# Substitutions in an antibody Fv against RimI

The target was ribosomal protein S18 acetylase RimI from Gammaproteobacteria.

Target sequence: MKIKTITADETLSLRSQVLRSDKPLSQCVFEGDESATTRHFGAVDETGSIAGIVSVYLNDNPLLKQTNTYQIRAMATASNYRGKGLGNALLNAAECYAKSQGAKLIWANARSTAIGFYTQSGYSLASKEFIIPDIGPHFLVTKVL

Starting Fv, numbered sequentially along each chain: VH: QVQLQESGPGLVKPSETLSLTCTVSGFSISNEFWHWVRQAPGKGLEWLGVINAYGISTYNTPFTSRLTISVDTSKNQFSLKLSSVTAADTAVYYCARRKSMSLDHWGQGTLVTVSS VL: EIVLTQSPDFQSVTPKEKVTITCRASQSVSKWLHWYQQKPDQSPKLLIKHVSTLESGIPSRFSGSGSGTDFTLTINSLEAEDAATYYCQQSYSKILTFGQGTKLEIK

The predicted pose of the binder on its target:
Amino acid sequence: MKIKTITADETLSLRSQVLRSDKPLSQCVFEGDESATTRHFGAVDETGSIAGIVSVYLNDNPLLKQTNTYQIRAMATASNYRGKGLGNALLNAAECYAKSQGAKLIWANARSTAIGFYTQSGYSLASKEFIIPDIGPHFLVTKVL
Amino acid sequence: QVQLQESGPGLVKPSETLSLTCTVSGFSISNEFWHWVRQAPGKGLEWLGVINAYGISTYNTPFTSRLTISVDTSKNQFSLKLSSVTAADTAVYYCARRKSMSLDHWGQGTLVTVSS
Amino acid sequence: EIVLTQSPDFQSVTPKEKVTITCRASQSVSKWLHWYQQKPDQSPKLLIKHVSTLESGIPSRFSGSGSGTDFTLTINSLEAEDAATYYCQQSYSKILTFGQGTKLEIK
């Protein structure tokens, strides 16, 4: 399993299957997906199948004081590959990219059920729980790069 | 470069199952969406359905009871089975790849005739 | 189901003239509207994606415009090889649909 840069289009299968399973593909395309500052990573097996994805965007958060920050979105792992360290490898790739671009902070709106994953990966809670409509409860998490 | 080629019997008897395979070369099917589209003689394009490498499929409403699309990643192929065919299913059948939300590569098409 | 209605169904045209084909959707498809060309005995070929973005290798005489429910394919200065049937197609919904087609012939 190798972590590779992938295209925005290559993220859509897992975004649809894991994150937006009841939605058309048009609702799995995110603003900024084609921006030159955006990077998409996939965990790719020996057959070329993508087992995990993450996207990272140059995007500031008004709840944070820092500017020039990167946002993680669309972290997803295929169900048969969960618990195998893919999430950490994908996060590391996104963090390395953001750091290489001069960012000092990376952040995510993490699903409340994923807080353990992010805190074990060195992220800190930076908000109270909030509800994203149609998606559910989240926390803002941050990591200093 | 992506290339798609349909294959299968050109003649199918009424009430039997139409079965086609699309062989993909120049690219792995594991990361994309794969479609079947047909065109009855002298008629327009009719979308049949789509499948991804994880086996998740969506079928056009009239076909939900008769259509199965499957994928074989080890052979870089995906397939169509349409059961209980009638003369109305006579058409050229195309396989196609979706990229950037559009169908950017199409096979050459294969005519399937449903006749006794 | 999203119905796409093209106009006209058929048009006989003179070379070098401008041709306009319209596509009307029964509900908004946002920017997820694409155009295909199908020449006789050939597979469809993608011309324009996302309303107005020309696919690589497509001549600049082709252009697309519109938004929401009303879309237009324009061929500026028609050439003989443009004689074909043209289809619009939406990918906004889970069920993809095509327009009924517009056949262009050369006078």

All structures and binding outcomes here are computational predictions, and none has been measured.

## 1. Heavy F33N

Heavy Phe33, in CDR-H1, lay against target Leu12, Ser13 and Leu25. With asparagine in its place, the modelled interface improved, and this became the working design.

Asn33 hydrogen-bonded to target Ser13, which may have made up for the lost ring. Elsewhere, light Lys94 gained a hydrogen bond to the backbone of target Asp22, while heavy Ser30 lost one to target Ser49.

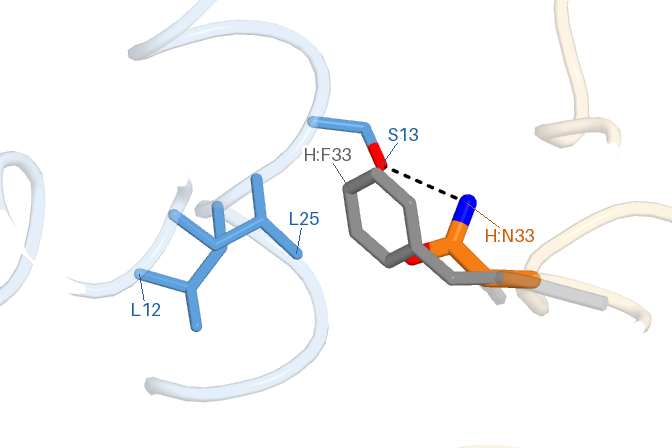
Heavy F33N, with the old side chain in gray, the new one in orange, and target Leu12, Ser13 and Leu25 in blue. Throughout, dashed lines are the polar contacts of just the one model drawn; only those that persist from model to model count as bonds in the text.

## 2. Heavy I56L and light S91D

Heavy Ile56 in CDR-H2 only grazed target Gln17, as light Ser91 in CDR-L3 did target Ser26. Predicted affinity was far lower after the two substitutions, and neither was kept.

The variant could not be placed reliably on the target. Such light original contacts do not explain the loss, and either substitution could have been responsible.

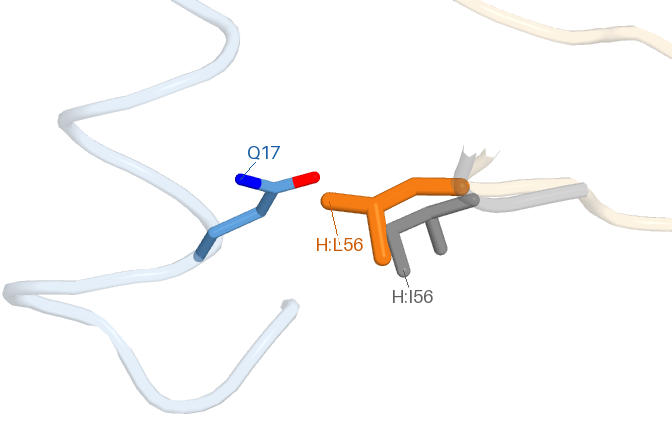
Heavy I56L overlaid on the earlier pose, beside target Gln17.

## 3. Heavy M101A

This substitution shortened a CDR-H3 methionine that rested on target Leu25 and Ser26. The modelled interface deteriorated sharply, so Met101 stayed.

No dependable binding mode emerged. Alanine's single methyl group probably could not reach the surface that the long, nonpolar methionine had covered.

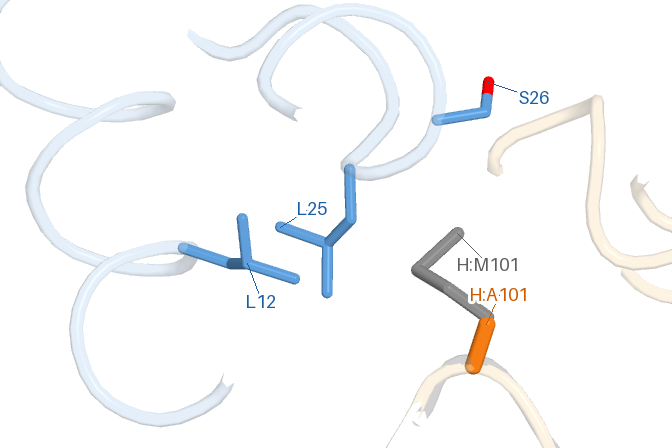
Heavy M101A on the earlier pose, with target Leu12, Leu25 and Ser26.

## 4. Heavy K99W and light K94D

Heavy Lys99 in CDR-H3 brushed target Asp9. Light Lys94 in CDR-L3 lay along target Lys23 and Pro24 and hydrogen-bonded to the Asp22 backbone. Replacing both was computed to be strongly unfavorable, and the lysines remained.

The new contacts were uncertain. Removing positive charges and adding a negative one near target aspartates may have hurt, though the two substitutions were not tested separately.

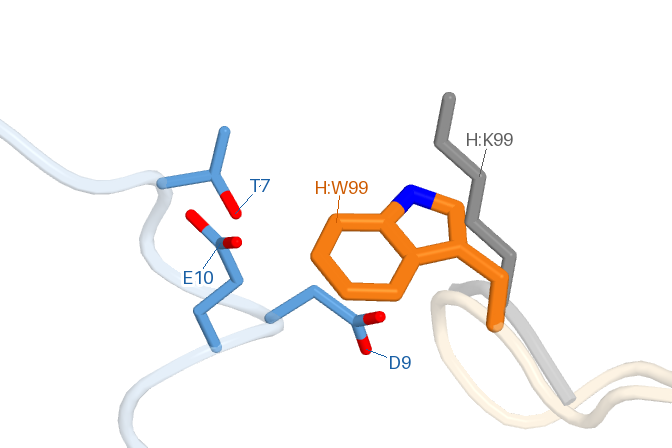
Heavy K99W superimposed on the earlier pose, near target Thr7, Asp9 and Glu10.

## 5. Heavy Y54S

Heavy Tyr54 in CDR-H2 touched target Ser13, Leu14, Gln17 and Ile50, and hydrogen-bonded to the Ile50 backbone. Serine gave much lower predicted affinity, leaving the working design unchanged.

The modelled complex was too uncertain to interpret. Serine has a hydroxyl but lacks tyrosine's ring and reach, on which this version of the interface apparently depended.

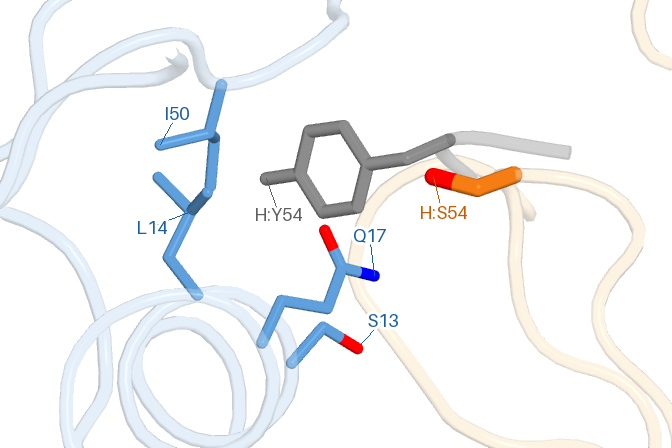
Heavy Y54S with target Ser13, Leu14, Gln17 and Ile50.

## 6. Heavy Y54S and R98I

Here the same tyrosine substitution was paired with one at heavy Arg98, a CDR-H3 residue that formed a salt bridge with target Asp9 and leaned on Leu25. The combination was computed to be highly unfavorable and was dropped.

It yielded no trustworthy pose. Because Y54S alone had already caused a large loss, this design said little about isoleucine at position 98.

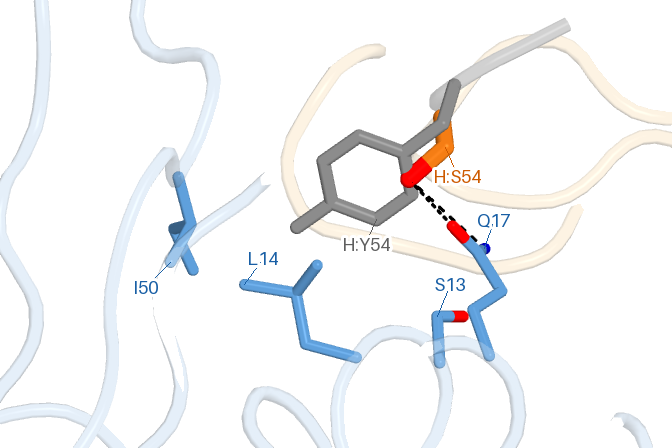
The heavy Y54S substitution of this pair, with target Ser13, Leu14, Gln17 and Ile50.

## 7. Heavy Y54W

Tryptophan replaced the heavy tyrosine that spanned target Ser13, Leu14, Gln17 and Ile50. The modelled interface deteriorated, though less than with serine, and Tyr54 was retained.

Trp54 settled against target Ile50, Ala51, Ala78 and Tyr81, giving up the helix contacts and the backbone hydrogen bond. The larger ring seemingly found a different patch that did not repay those losses.

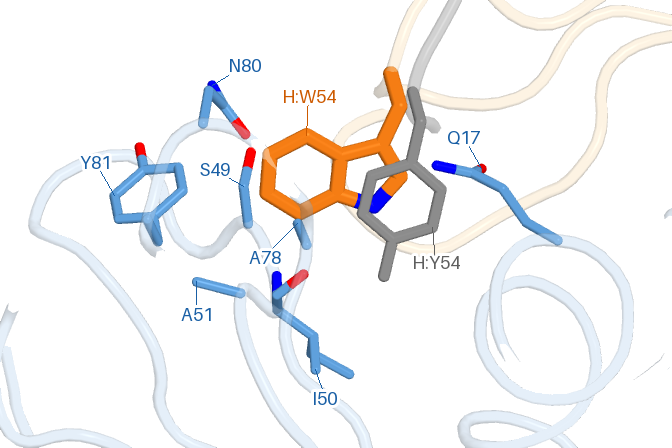
Heavy Y54W among target Gln17, Ser49, Ile50, Ala51, Ala78, Asn80 and Tyr81.

## 8. Heavy S100A and light S93N

Heavy Ser100 in CDR-H3 hydrogen-bonded through its backbone to target Asp9, while light Ser93 in CDR-L3 just reached target Pro24. Predicted affinity fell steeply, and both serines stayed.

No reliable arrangement was found. Alanine can make the same backbone bond, so the contacts do not explain this result.

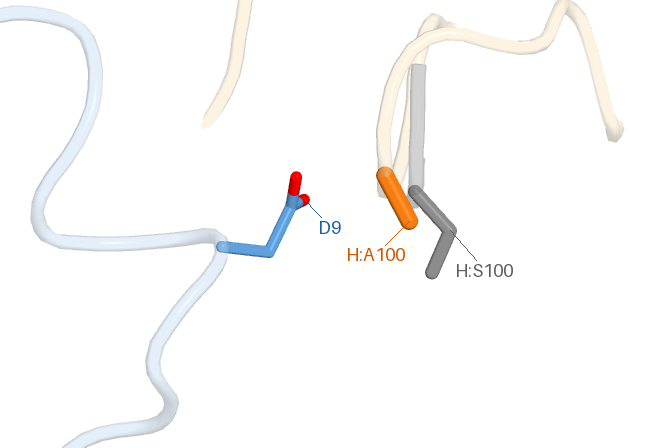
Heavy S100A placed on the earlier pose, next to target Asp9.

## 9. Heavy R98V

Valine replaced heavy Arg98, the partner of target Asp9 and Leu25. The substitution was computed to be very unfavorable and was not carried forward.

The Fv's position became uncertain. Valine is nonpolar but short and branched, so it probably could neither reach target Leu25 as well nor complement the acidic Asp9.

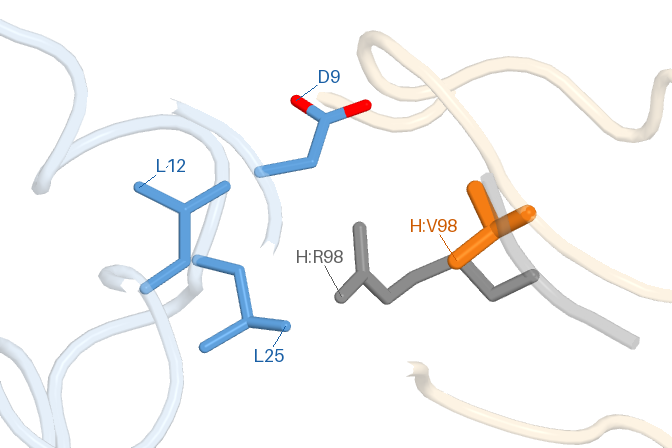
Heavy R98V with target Asp9, Leu12 and Leu25.

## 10. Light S91H and Y92N

Both CDR-L3 residues faced target Ser26, light Ser91 with a glancing contact and light Tyr92 with a hydrogen bond from its backbone. The modelled interface deteriorated badly, and the pair was set aside.

Without a credible pose, the cause remained open. Histidine may have crowded the site, or losing the tyrosine ring may have unsettled the loop.

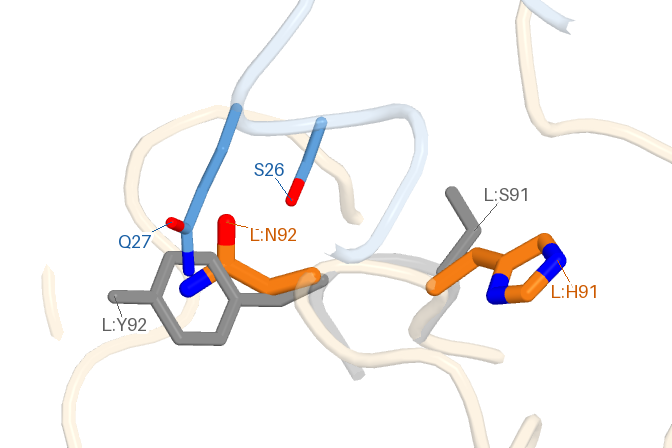
Light S91H and Y92N on the earlier pose, with target Ser26 and Gln27.

## 11. Heavy M101Q

Glutamine is about as long as heavy Met101, which covered target Leu25 and Ser26. Predicted affinity was far lower with it, so methionine was kept.

The variant's contacts could not be assigned with confidence. Together with the alanine result, this suggested that the position needed nonpolar character as well as length.

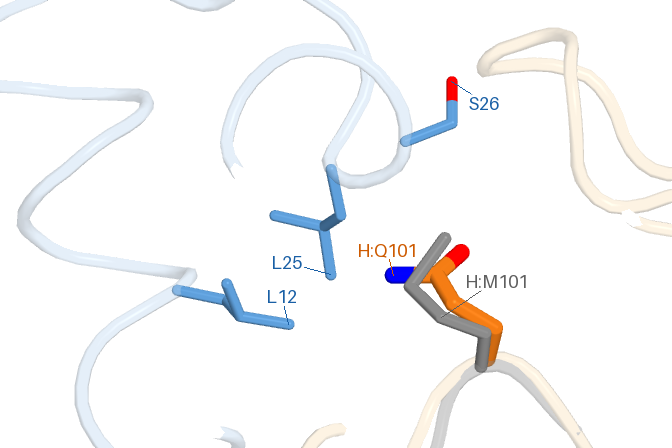
Heavy M101Q overlaid on the earlier pose, with target Leu12, Leu25 and Ser26.

## 12. Heavy R98Q

This design put a neutral amide where heavy Arg98 met target Asp9 and Leu25. The modelled interface deteriorated greatly, and arginine remained.

Again there was no convincing pose. With both valine and glutamine faring poorly, arginine's length, its charge or both probably mattered.

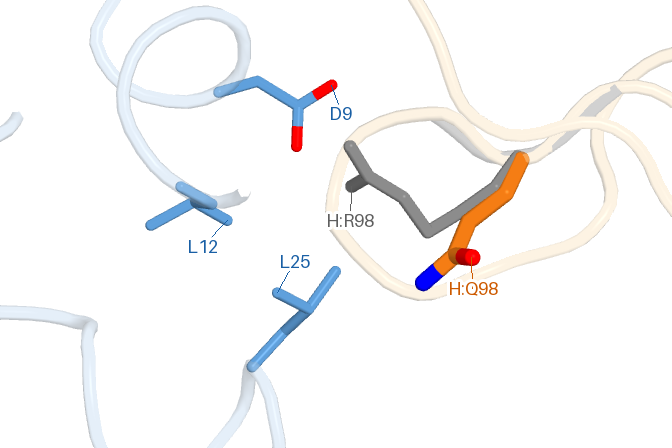
Heavy R98Q on the earlier pose, beside target Asp9, Leu12 and Leu25.

## 13. Heavy E32W and N33F

In CDR-H1, heavy Glu32 held a negative charge close to target Asp9 and Glu10, and heavy Asn33 hydrogen-bonded to target Ser13. Predicted affinity was higher with the two aromatic residues, and this became the working design.

Trp32 lay across target Asp9 and Glu10, while Phe33 regained target Leu12, Ser13 and Leu25. Heavy Ser30 and Asn31 gained contacts with target Ser49, and heavy Ser100 added a hydrogen bond to target Asp9. The heavy Arg98 salt bridge and the light Lys94 hydrogen bond were lost.

With Phe33 restored, this design differed from the start only by E32W, which isolated that substitution as a gain. Trading charge repulsion for a broad contact surface was the likely reason.

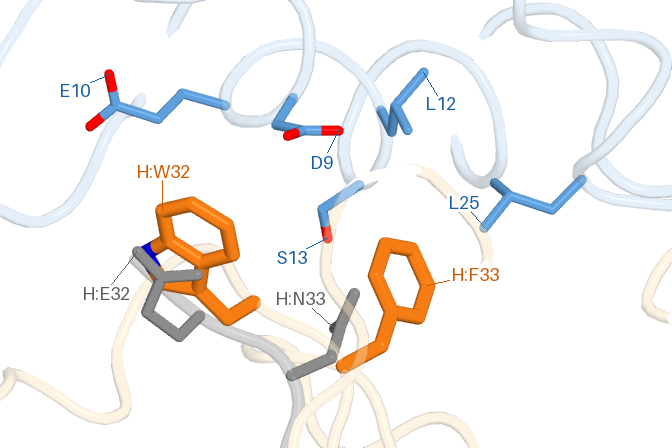
Heavy E32W and N33F with target Asp9, Glu10, Leu12, Ser13 and Leu25.

## 14. Light L96W

Light Leu96 in CDR-L3 had no consistent contact with the target. Tryptophan there was computed to be unfavorable and was not adopted.

Trp96 made no lasting contact either, but heavy Ser30 and Ser100 lost hydrogen bonds to target Ser49 and Asp9, respectively. The extra bulk may have acted indirectly by shifting the loops.

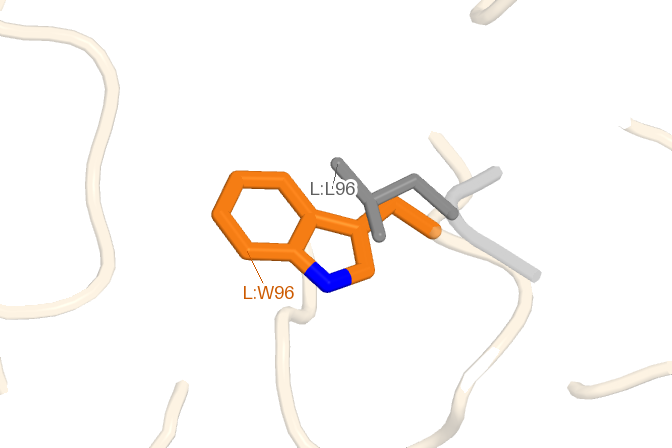
Light L96W, with no target residue near enough to draw.

## 15. Heavy N31I and W32N

Heavy Asn31 in CDR-H1 hydrogen-bonded to the backbone of target Gly48 and Ile50 and nestled against Ser49 and Ile50. Heavy Trp32 covered target Asp9 and Glu10. Changing both lowered predicted affinity, so the working design stood.

Ile31 merely skimmed target Glu10, and Asn32 hydrogen-bonded to target Asp9. That bond probably could not offset losing both the ring and the backbone bonds, which isoleucine's side chain cannot make.

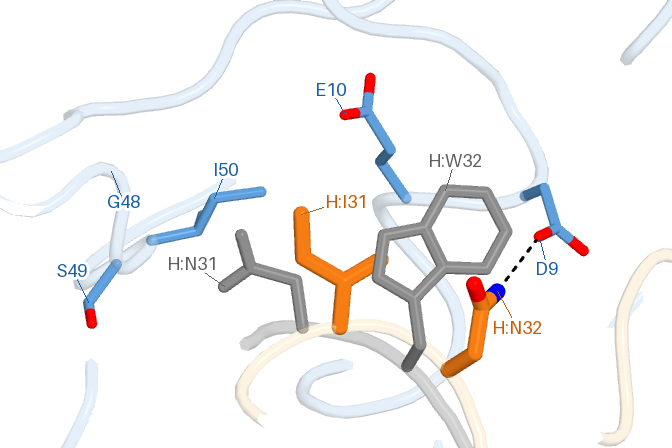
Heavy N31I and W32N with target Asp9, Glu10, Gly48, Ser49 and Ile50.

## 16. Heavy S30L and Y54S

Heavy Ser30 in CDR-H1 hydrogen-bonded to target Ser49. Heavy Tyr54 now touched target Leu14 and Gln17 and bonded to the Ile50 backbone. The modelled interface improved, and both substitutions were carried forward.

Leu30 rested on target Gly48. Ser54 scarcely reached target Gln17, but heavy Ile56 closed against it, and heavy Ser100 lost its extra bond to target Asp9. Y54S had been very costly in design 5, so Leu30, the aromatic pair at heavy 32 and 33, or both may have made the tyrosine dispensable. Neither substitution could be credited alone.

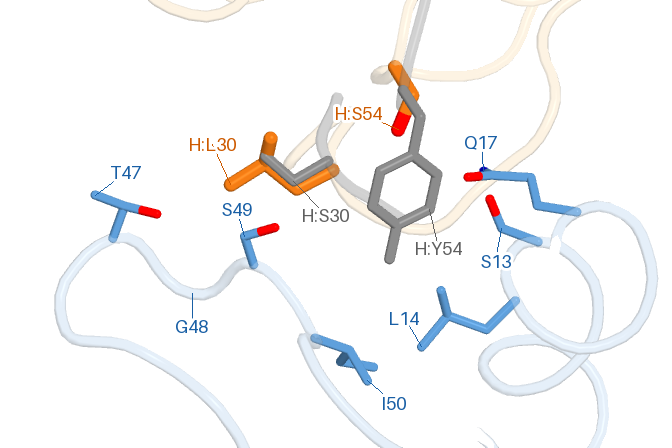
Heavy S30L and Y54S with target Ser13, Leu14, Gln17 and Thr47 through Ile50.

## What RimI wants from a binder

Design 16 was the best overall, with far higher predicted affinity than the start. It carried heavy S30L, E32W and Y54S.

Final sequence: VH: QVQLQESGPGLVKPSETLSLTCTVSGFSILNWFWHWVRQAPGKGLEWLGVINASGISTYNTPFTSRLTISVDTSKNQFSLKLSSVTAADTAVYYCARRKSMSLDHWGQGTLVTVSS VL: EIVLTQSPDFQSVTPKEKVTITCRASQSVSKWLHWYQQKPDQSPKLLIKHVSTLESGIPSRFSGSGSGTDFTLTINSLEAEDAATYYCQQSYSKILTFGQGTKLEIK

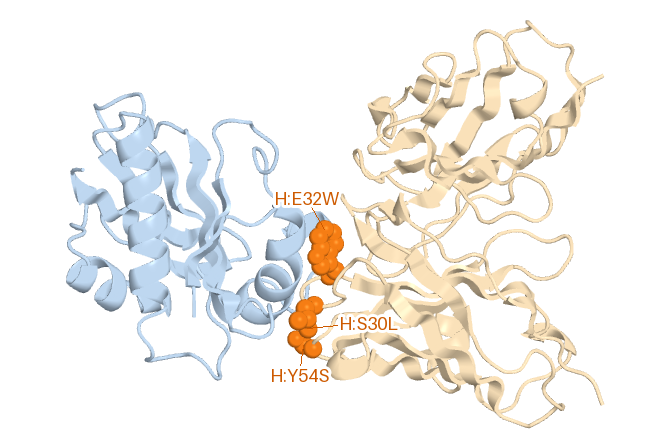
The final complex, with the target in pale blue, the binder in pale orange and side chains that differ from the start as orange spheres.

The predictions favored long side chains against target Leu25: arginine at heavy 98 and nonpolar methionine at heavy 101. Beside target Asp9 and Glu10, they preferred tryptophan to an acid at heavy 32. Phenylalanine at heavy 33 covered target Leu12, Ser13 and Leu25, although asparagine did better there while heavy Glu32 was present.

The best model also held the target's Gly48 to Ile50 loop with heavy Leu30 and the amide of Asn31. Heavy Asn52, Ile56 and the Ser100 backbone met target Ser13, Gln17 and Asp9, respectively. Light Trp32, Tyr92 and Lys94 lined the target from Lys23 to Val29.

The predictions argued against shorter, neutral residues at heavy 98, small or polar ones at heavy 101, and extra bulk at heavy 54 or light 96. Every pair that altered light 91 through 94 also fared poorly, though no single substitution was isolated. A small residue at heavy 54 was tolerated only alongside the remodelled CDR-H1.